# Fitting a nanobody to a bacterial lysozyme inhibitor

The target was a lysozyme inhibitor from the bacterial family Xanthomonadaceae, possibly a single domain of the full protein. Its binding site lay mostly on beta strands, where hydrophobic side chains sat among charged ones, and extended onto loops.

Target sequence: MKLSVALAVALACISSSGNAKETAVPAQFVGHWAGSVESCGSDADDLTLRITARHISFWESEGPIRAAVSRGARELALIVELTDEGETWLATMTFELSADGQRLVDSGRQIVRYRCPASGAIRRD

Starting nanobody: QVQLVESGGGLVQAGGSLRLSCAASGFLSSRYVPWWYRQAPGKEREWVAAIAVNLPFIWYADSVKGRFTISRDNAKNTVYLQMNSLKPEDTAVYYCNVSPLGGPRKGDSYWGQGTQVTVSA

Modelled complex:
Amino acid sequence: MKLSVALAVALACISSSGNAKETAVPAQFVGHWAGSVESCGSDADDLTLRITARHISFWESEGPIRAAVSRGARELALIVELTDEGETWLATMTFELSADGQRLVDSGRQIVRYRCPASGAIRRD
Amino acid sequence: QVQLVESGGGLVQAGGSLRLSCAASGFLSSRYVPWWYRQAPGKEREWVAAIAVNLPFIWYADSVKGRFTISRDNAKNTVYLQMNSLKPEDTAVYYCNVSPLGGPRKGDSYWGQGTQVTVSA
């Protein structure tokens, strides 16, 4: 590798098959996530998280997703521009999706969230 | 407490290259994400590149993709920005930043003093 690519660049960029071209969040990550399935309809769940193709909302902060990169089907890394009470900042976040698509781990903070049903009600079978 | 010192700026002709360095003093764990920002005269500061703990999680602003490369040397507590194919539009003060890998609340971050990059036609 290496030379001009020696700068770690070759390591990261050589695999041209990556999902590096995507600017929108892949669909498997999109949805409403909560601290438990039982809390999906609750106004008291401070772990609530809503992800769309271009926006992310937490309990107290929200904002546009400025960049998204994925690795395989289950790892996601974001740059987001969050606003809370008039203060805006850029943040990076990493998430890992379970194989069945029902749990989303905030891998930097080791917080586990569960996918909520589309109705928003406490629906599980 | 972390202090960041940028170096490597200077004057270069369009089409040239520069390599910026950001040396960190103090502890810098893998939970911190390095960023490069820049601020051109009369403009707001903008992010340019960032590198997360799990490669290949690297982001570039669209204006620099394919020309700039961010990298990190954990043993030296140093972050680099290799800038190739420089254009006059790249003229700015470049700032290094480290911020904790984020959650829903703003965390503490650290900024360097900046290093001037000037690209002449």

All structures and outcomes here were computed, not measured, so the effects on binding are predictions that no experiment has tested.

Initially, the nanobody's second binding loop, CDR2, laid F57 and W59 across the target strands carrying V69 and A77 (residues are numbered sequentially along each chain). Binder W35 and W47 covered target I79 and L90, while CDR3 reached target E87, W89 and T92. A script made each candidate by mutating the baseline, the best nanobody so far.

## CDR2 on the strands, CDR3 beside target W89

The first candidate, F57Q/R105Y, was far inferior to the starting design by the score. Binder F57 had rested against target V69, R71, E75 and A77, whereas R105 only grazed target W89. The mutant could not be placed reliably. Losing the ring at 57 is a plausible cause, although the mutations were not separated.

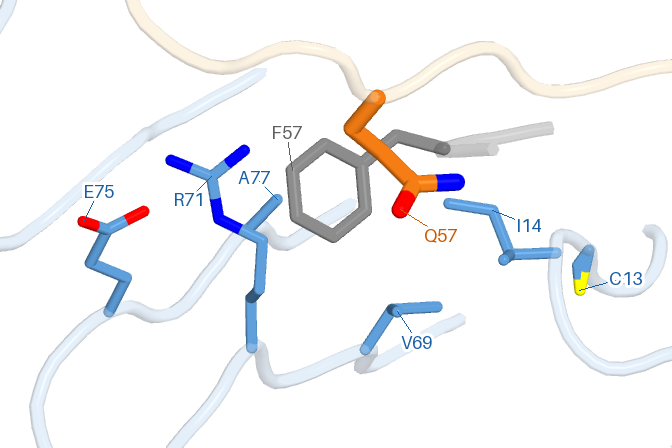
F57Q near target V69, R71, E75 and A77, with the old side chain gray, the new one orange and target residues blue. The close-ups each come from a single predicted structure, whose polar contacts are dashed; only those that persist from model to model count as bonds in the text.

I58F/R105T scored about level with the baseline and was not kept. Binder I58 had only brushed target V69, and phenylalanine found no consistent partner. Threonine at 105 stayed as marginal against target W89 as arginine had been.

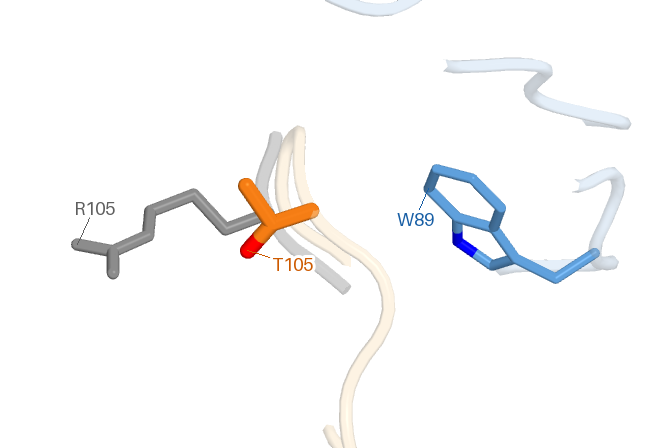
R105T beside target W89.

R105G alone also left the score essentially unchanged. The faint contact with target W89 survived removal of the whole side chain, suggesting that arginine contributed little in this pose.

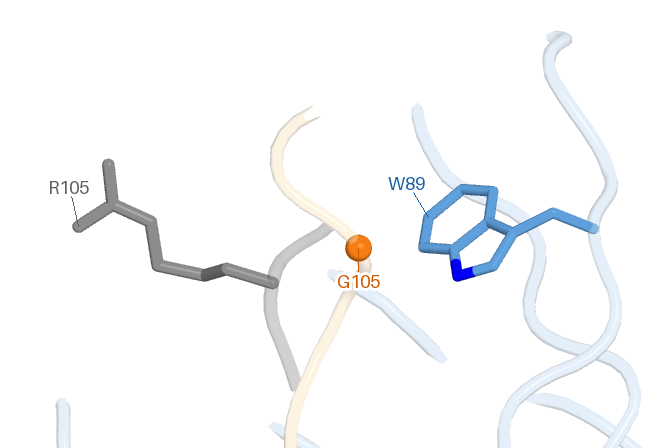
R105G beside target W89, with the old binder overlaid on the new pose.

W59V was another near tie. The binder's tryptophan had spanned target A67, V69, A77, L78, I79 and T92, while valine, in a shifted pose, reached only I79. The contacts do not explain why so much packing was dispensable.

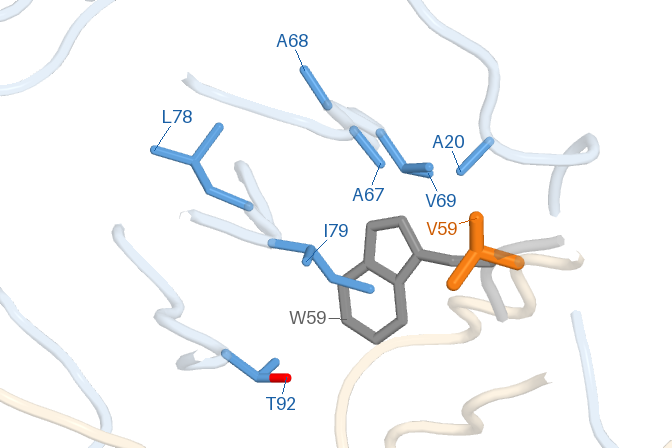
W59V among target A67, V69, L78, I79 and T92.

By the score, L55G/P104A was inferior. Binder L55 had scarcely met target R71, but P104 had leaned on target F58 and made a backbone hydrogen bond to target S61. No dependable pose emerged. Both mutations allow more backbone movement, so either could have loosened its loop.

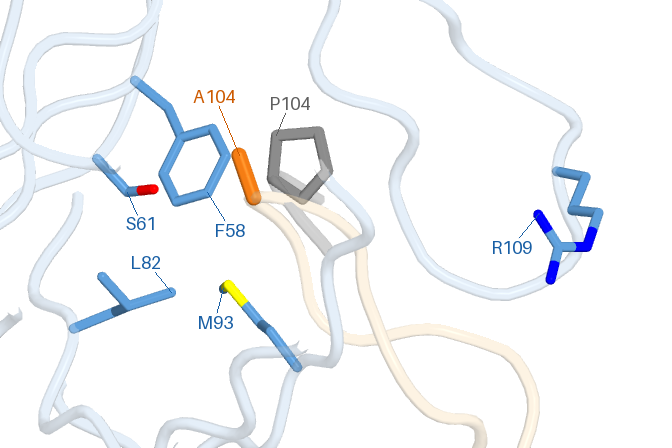
P104A with target F58, S61, L82, M93 and R109.

F57L proved inferior to the baseline. Leucine kept target V69 and A77 but exchanged R71 and E75 for L78 and I79. As the nanobody moved, its W35 and W47 lost target I79. Hydrophobicity alone apparently could not replace the flat phenyl ring.

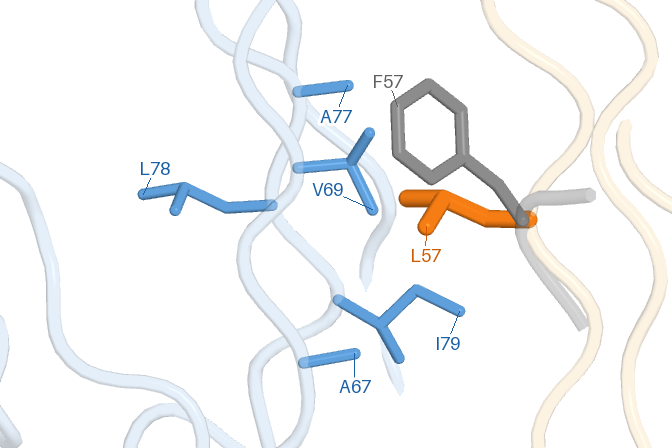
F57L near target V69, A77, L78 and I79, with the old binder overlaid on the new pose.

K106V likewise gave an inferior score. The binder's lysine had lain against target E87 and W89, forming a salt bridge with the glutamate. Valine is short and uncharged, and losing that pairing may explain why the model found no convincing placement.

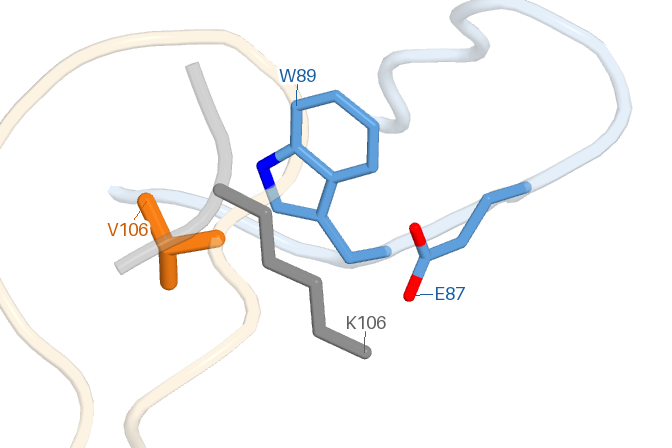
K106V by target E87 and W89, with the variant overlaid on the earlier pose.

## CDR3 at the target's R109 loop, and CDR1

G102F was superior by the score and became the baseline. Glycine had made a backbone-to-backbone hydrogen bond with target T92; phenylalanine instead lay against target R109, whose long side chain and flat, charged tip can suit an aromatic ring. The pose also shifted, bringing binder L55 onto target E96 and letting binder W59 hydrogen-bond to the backbone of target A77. The benefit may therefore have been spread across the interface.

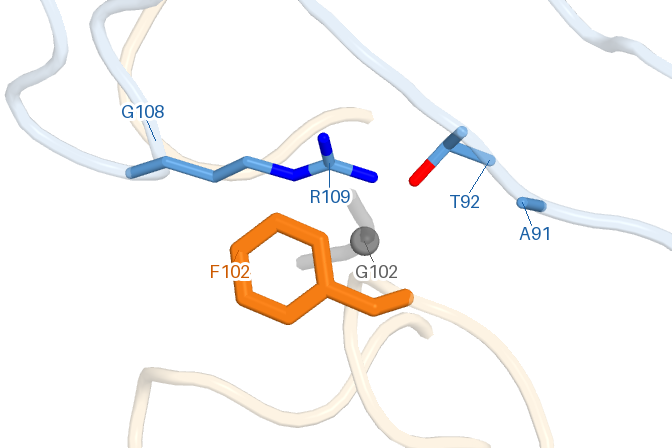
G102F with target A91, T92, G108 and R109.

Added to G102F, L28T was inferior. Neither side chain at this CDR1 position made lasting contact with the target, yet the pose changed and binder W59 lost its new hydrogen bond. The effect was presumably indirect.

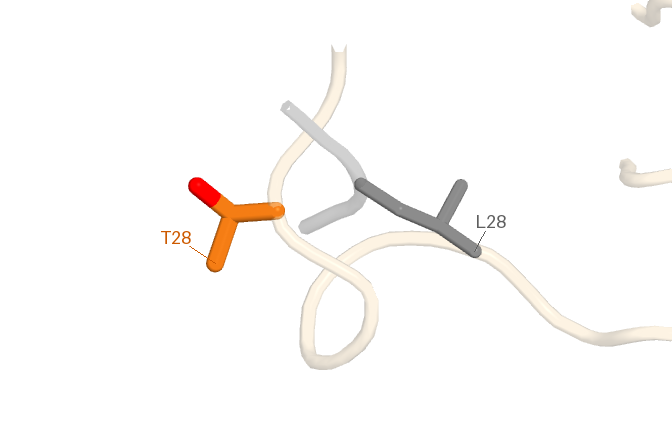
L28T, with the old binder overlaid on the new pose and no target residue near enough to draw.

## Around target V69, W89 and L90

With F57W, the score was far inferior. Tryptophan met the same target residues as phenylalanine: V69, S70, R71, E75 and A77. Nearby, however, binder L55 left target E96, and binder W59 lost both target V69 and its hydrogen bond to target A77. The larger ring may have fitted at its neighbors' expense.

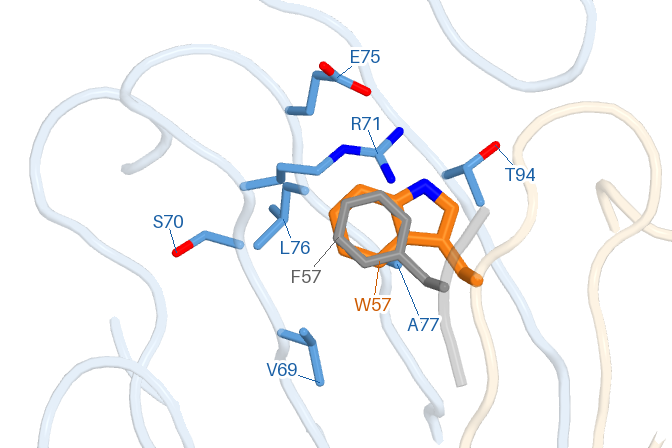
F57W against target V69, S70, R71, E75 and A77.

P104T was also greatly inferior to the baseline. The binder's proline had been resting on target W89, and with threonine the pose became uncertain. Together with the earlier candidate containing P104A, this suggests that proline's rigidity helped shape CDR3.

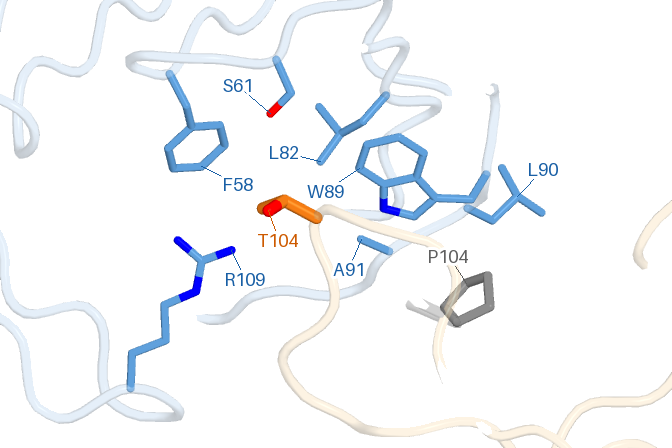
P104T near target F58, S61 and W89, with the variant overlaid on the earlier pose.

S99K earned a superior score and was carried forward with G102F. Serine had lacked a stable partner, whereas lysine reached target L90, probably using the hydrocarbon part of its long side chain. In the adjusted pose, binder V33 regained target T92, and binder P104 moved from target W89 to target F58 and E60.

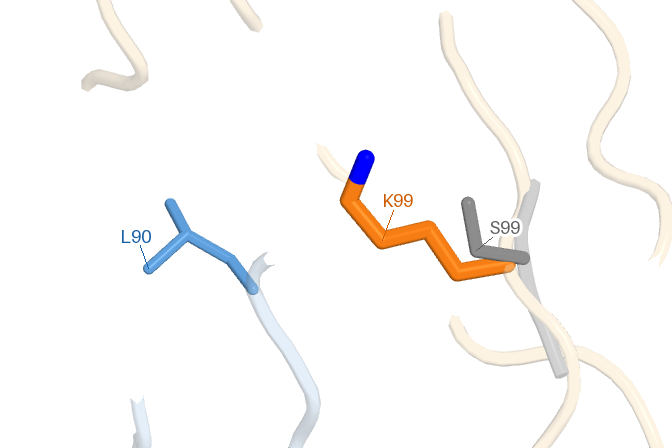
S99K beside target L90, with the old binder overlaid on the new pose.

## The target's R71 and E75 patch and the surrounding binder loops

F57W/G103P was far inferior to this new baseline. Position 57 again kept its partners, but binder G103's backbone hydrogen bond to target W89 disappeared, leaving proline just skimming target R109. Proline restricts the backbone and lacks an amide hydrogen. Still, F57W had already fared badly alone, so G103P's share is unknown.

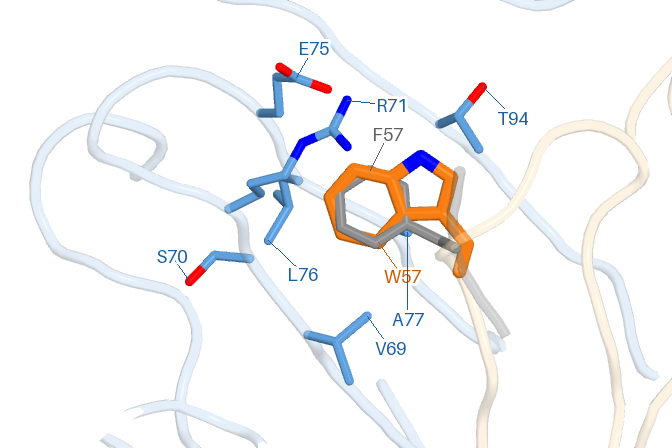
F57W with target V69, R71, E75, A77 and T94.

L55R came out inferior by the score. Leucine had nestled against target T94, E96 and S107. Arginine instead formed a salt bridge with target E75 and a backbone hydrogen bond to target R71, while bringing its positive charge close to R71's. Binder P56 also lost its contact with target R71. In this setting, the new bonds apparently did not cover the costs.

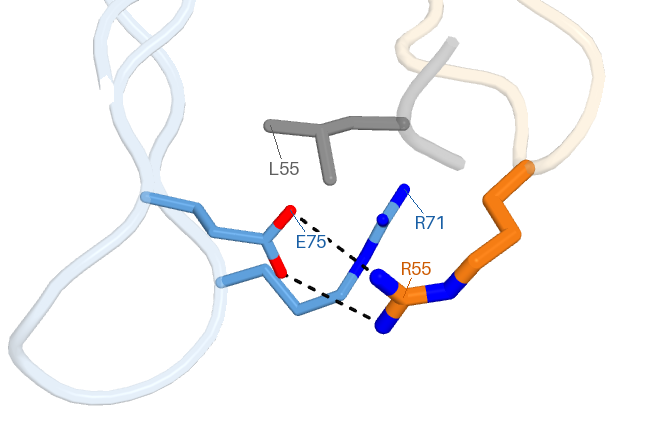
L55R near target R71 and E75, with the old binder overlaid on the new pose.

L55Y was inferior too. Tyrosine abandoned leucine's partners for target E75, to which it could offer no opposite charge, and the shifted pose separated binder V33 from target T92. Those losses may have outweighed the new packing.

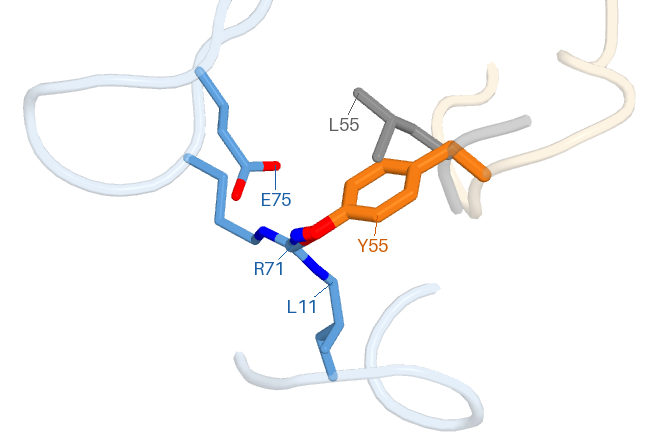
L55Y near target L11, R71 and E75, with the old binder overlaid on the new pose.

For V33P/F102L, the result was a far inferior score. Binder V33 had sat on target T92, while F102 by now touched target R109 only lightly. The mutant had no trustworthy pose, so a distorted CDR1 and the loss of the aromatic ring both remain possible causes.

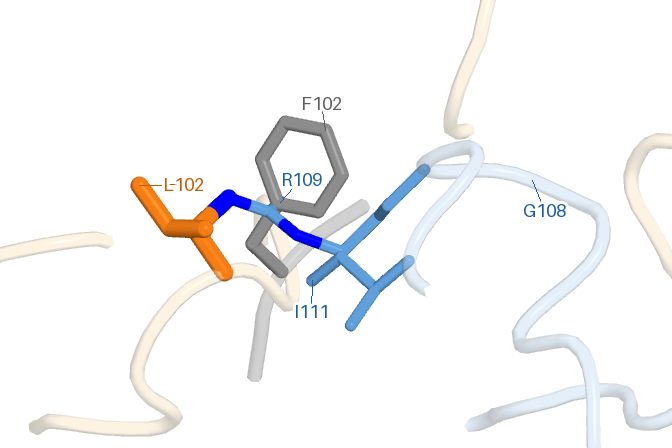
F102L beside target G108, R109 and I111.

L55R/R105P was superior by the score, and both mutations were kept. Binder R55 again paired with target E75 near target R71. Position 105 gave up a salt bridge it had acquired with target E60, and proline settled on target W89. As the pose shifted, binder W59 recovered its hydrogen bond to target A77, and the backbone of binder L101 bonded to target R109.

Since L55R alone had been inferior on the same baseline, adding proline made the difference, perhaps by reshaping CDR3. Whether R105P needed L55R was not tested.

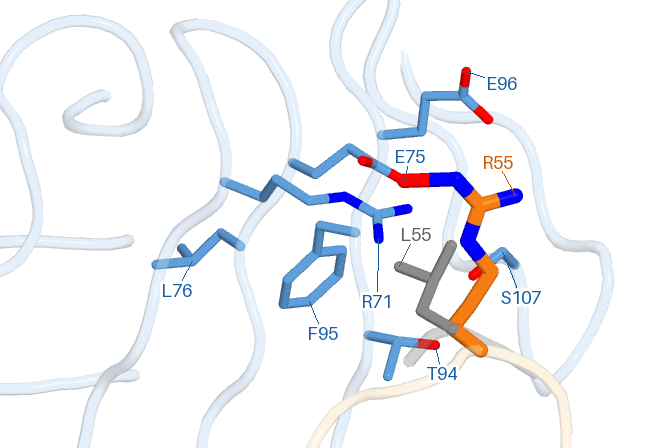
L55R among target R71, E75, T94, E96 and S107.

A52L was inferior to the updated baseline. Alanine had been just within reach of target T94, and leucine added only a glancing contact with target T92. Meanwhile, binder L101 lost its hydrogen bond to target R109, so the extra bulk seemed to disturb more than it filled.

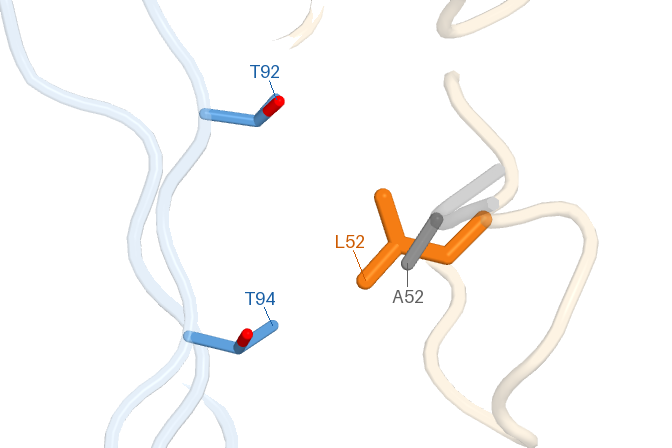
A52L beside target T92 and T94.

## The whole interface

The best design combined L55R/S99K/G102F/R105P. It was far superior to the start by the score, and its interface was predicted with confidence.

Final nanobody: QVQLVESGGGLVQAGGSLRLSCAASGFLSSRYVPWWYRQAPGKEREWVAAIAVNRPFIWYADSVKGRFTISRDNAKNTVYLQMNSLKPEDTAVYYCNVKPLFGPPKGDSYWGQGTQVTVSA

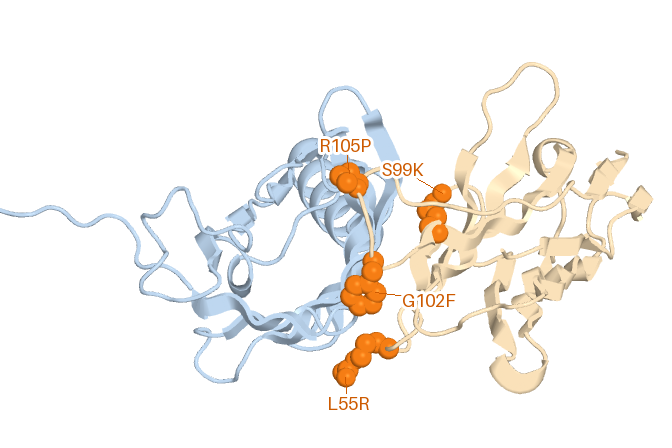
The final complex, with the target pale blue, the binder pale orange and side chains that differ from the start as orange spheres.

The predictions favored aromatic coverage of the target's strands. Binder W35 and W47, never mutated, covered target I79 and L90. Binder position 57, over target V69 and A77, preferred phenylalanine to either leucine or tryptophan. Binder W59 made broad contacts, although valine was tolerated there in the starting design.

In the binder's CDR3, the models favored lysine at 99, phenylalanine at 102 against target R109, proline at 104, and lysine at 106 opposite target E87. Arginine at binder position 55, facing target E75, was favored only alongside proline at 105 against target W89.

The predictions argued against resizing binder F57, replacing P104, removing K106's charge, enlarging A52 to leucine or putting threonine at 28. They also favored judging each mutation in context, since the same salt bridge to target E75 appeared in both an inferior candidate and the best one.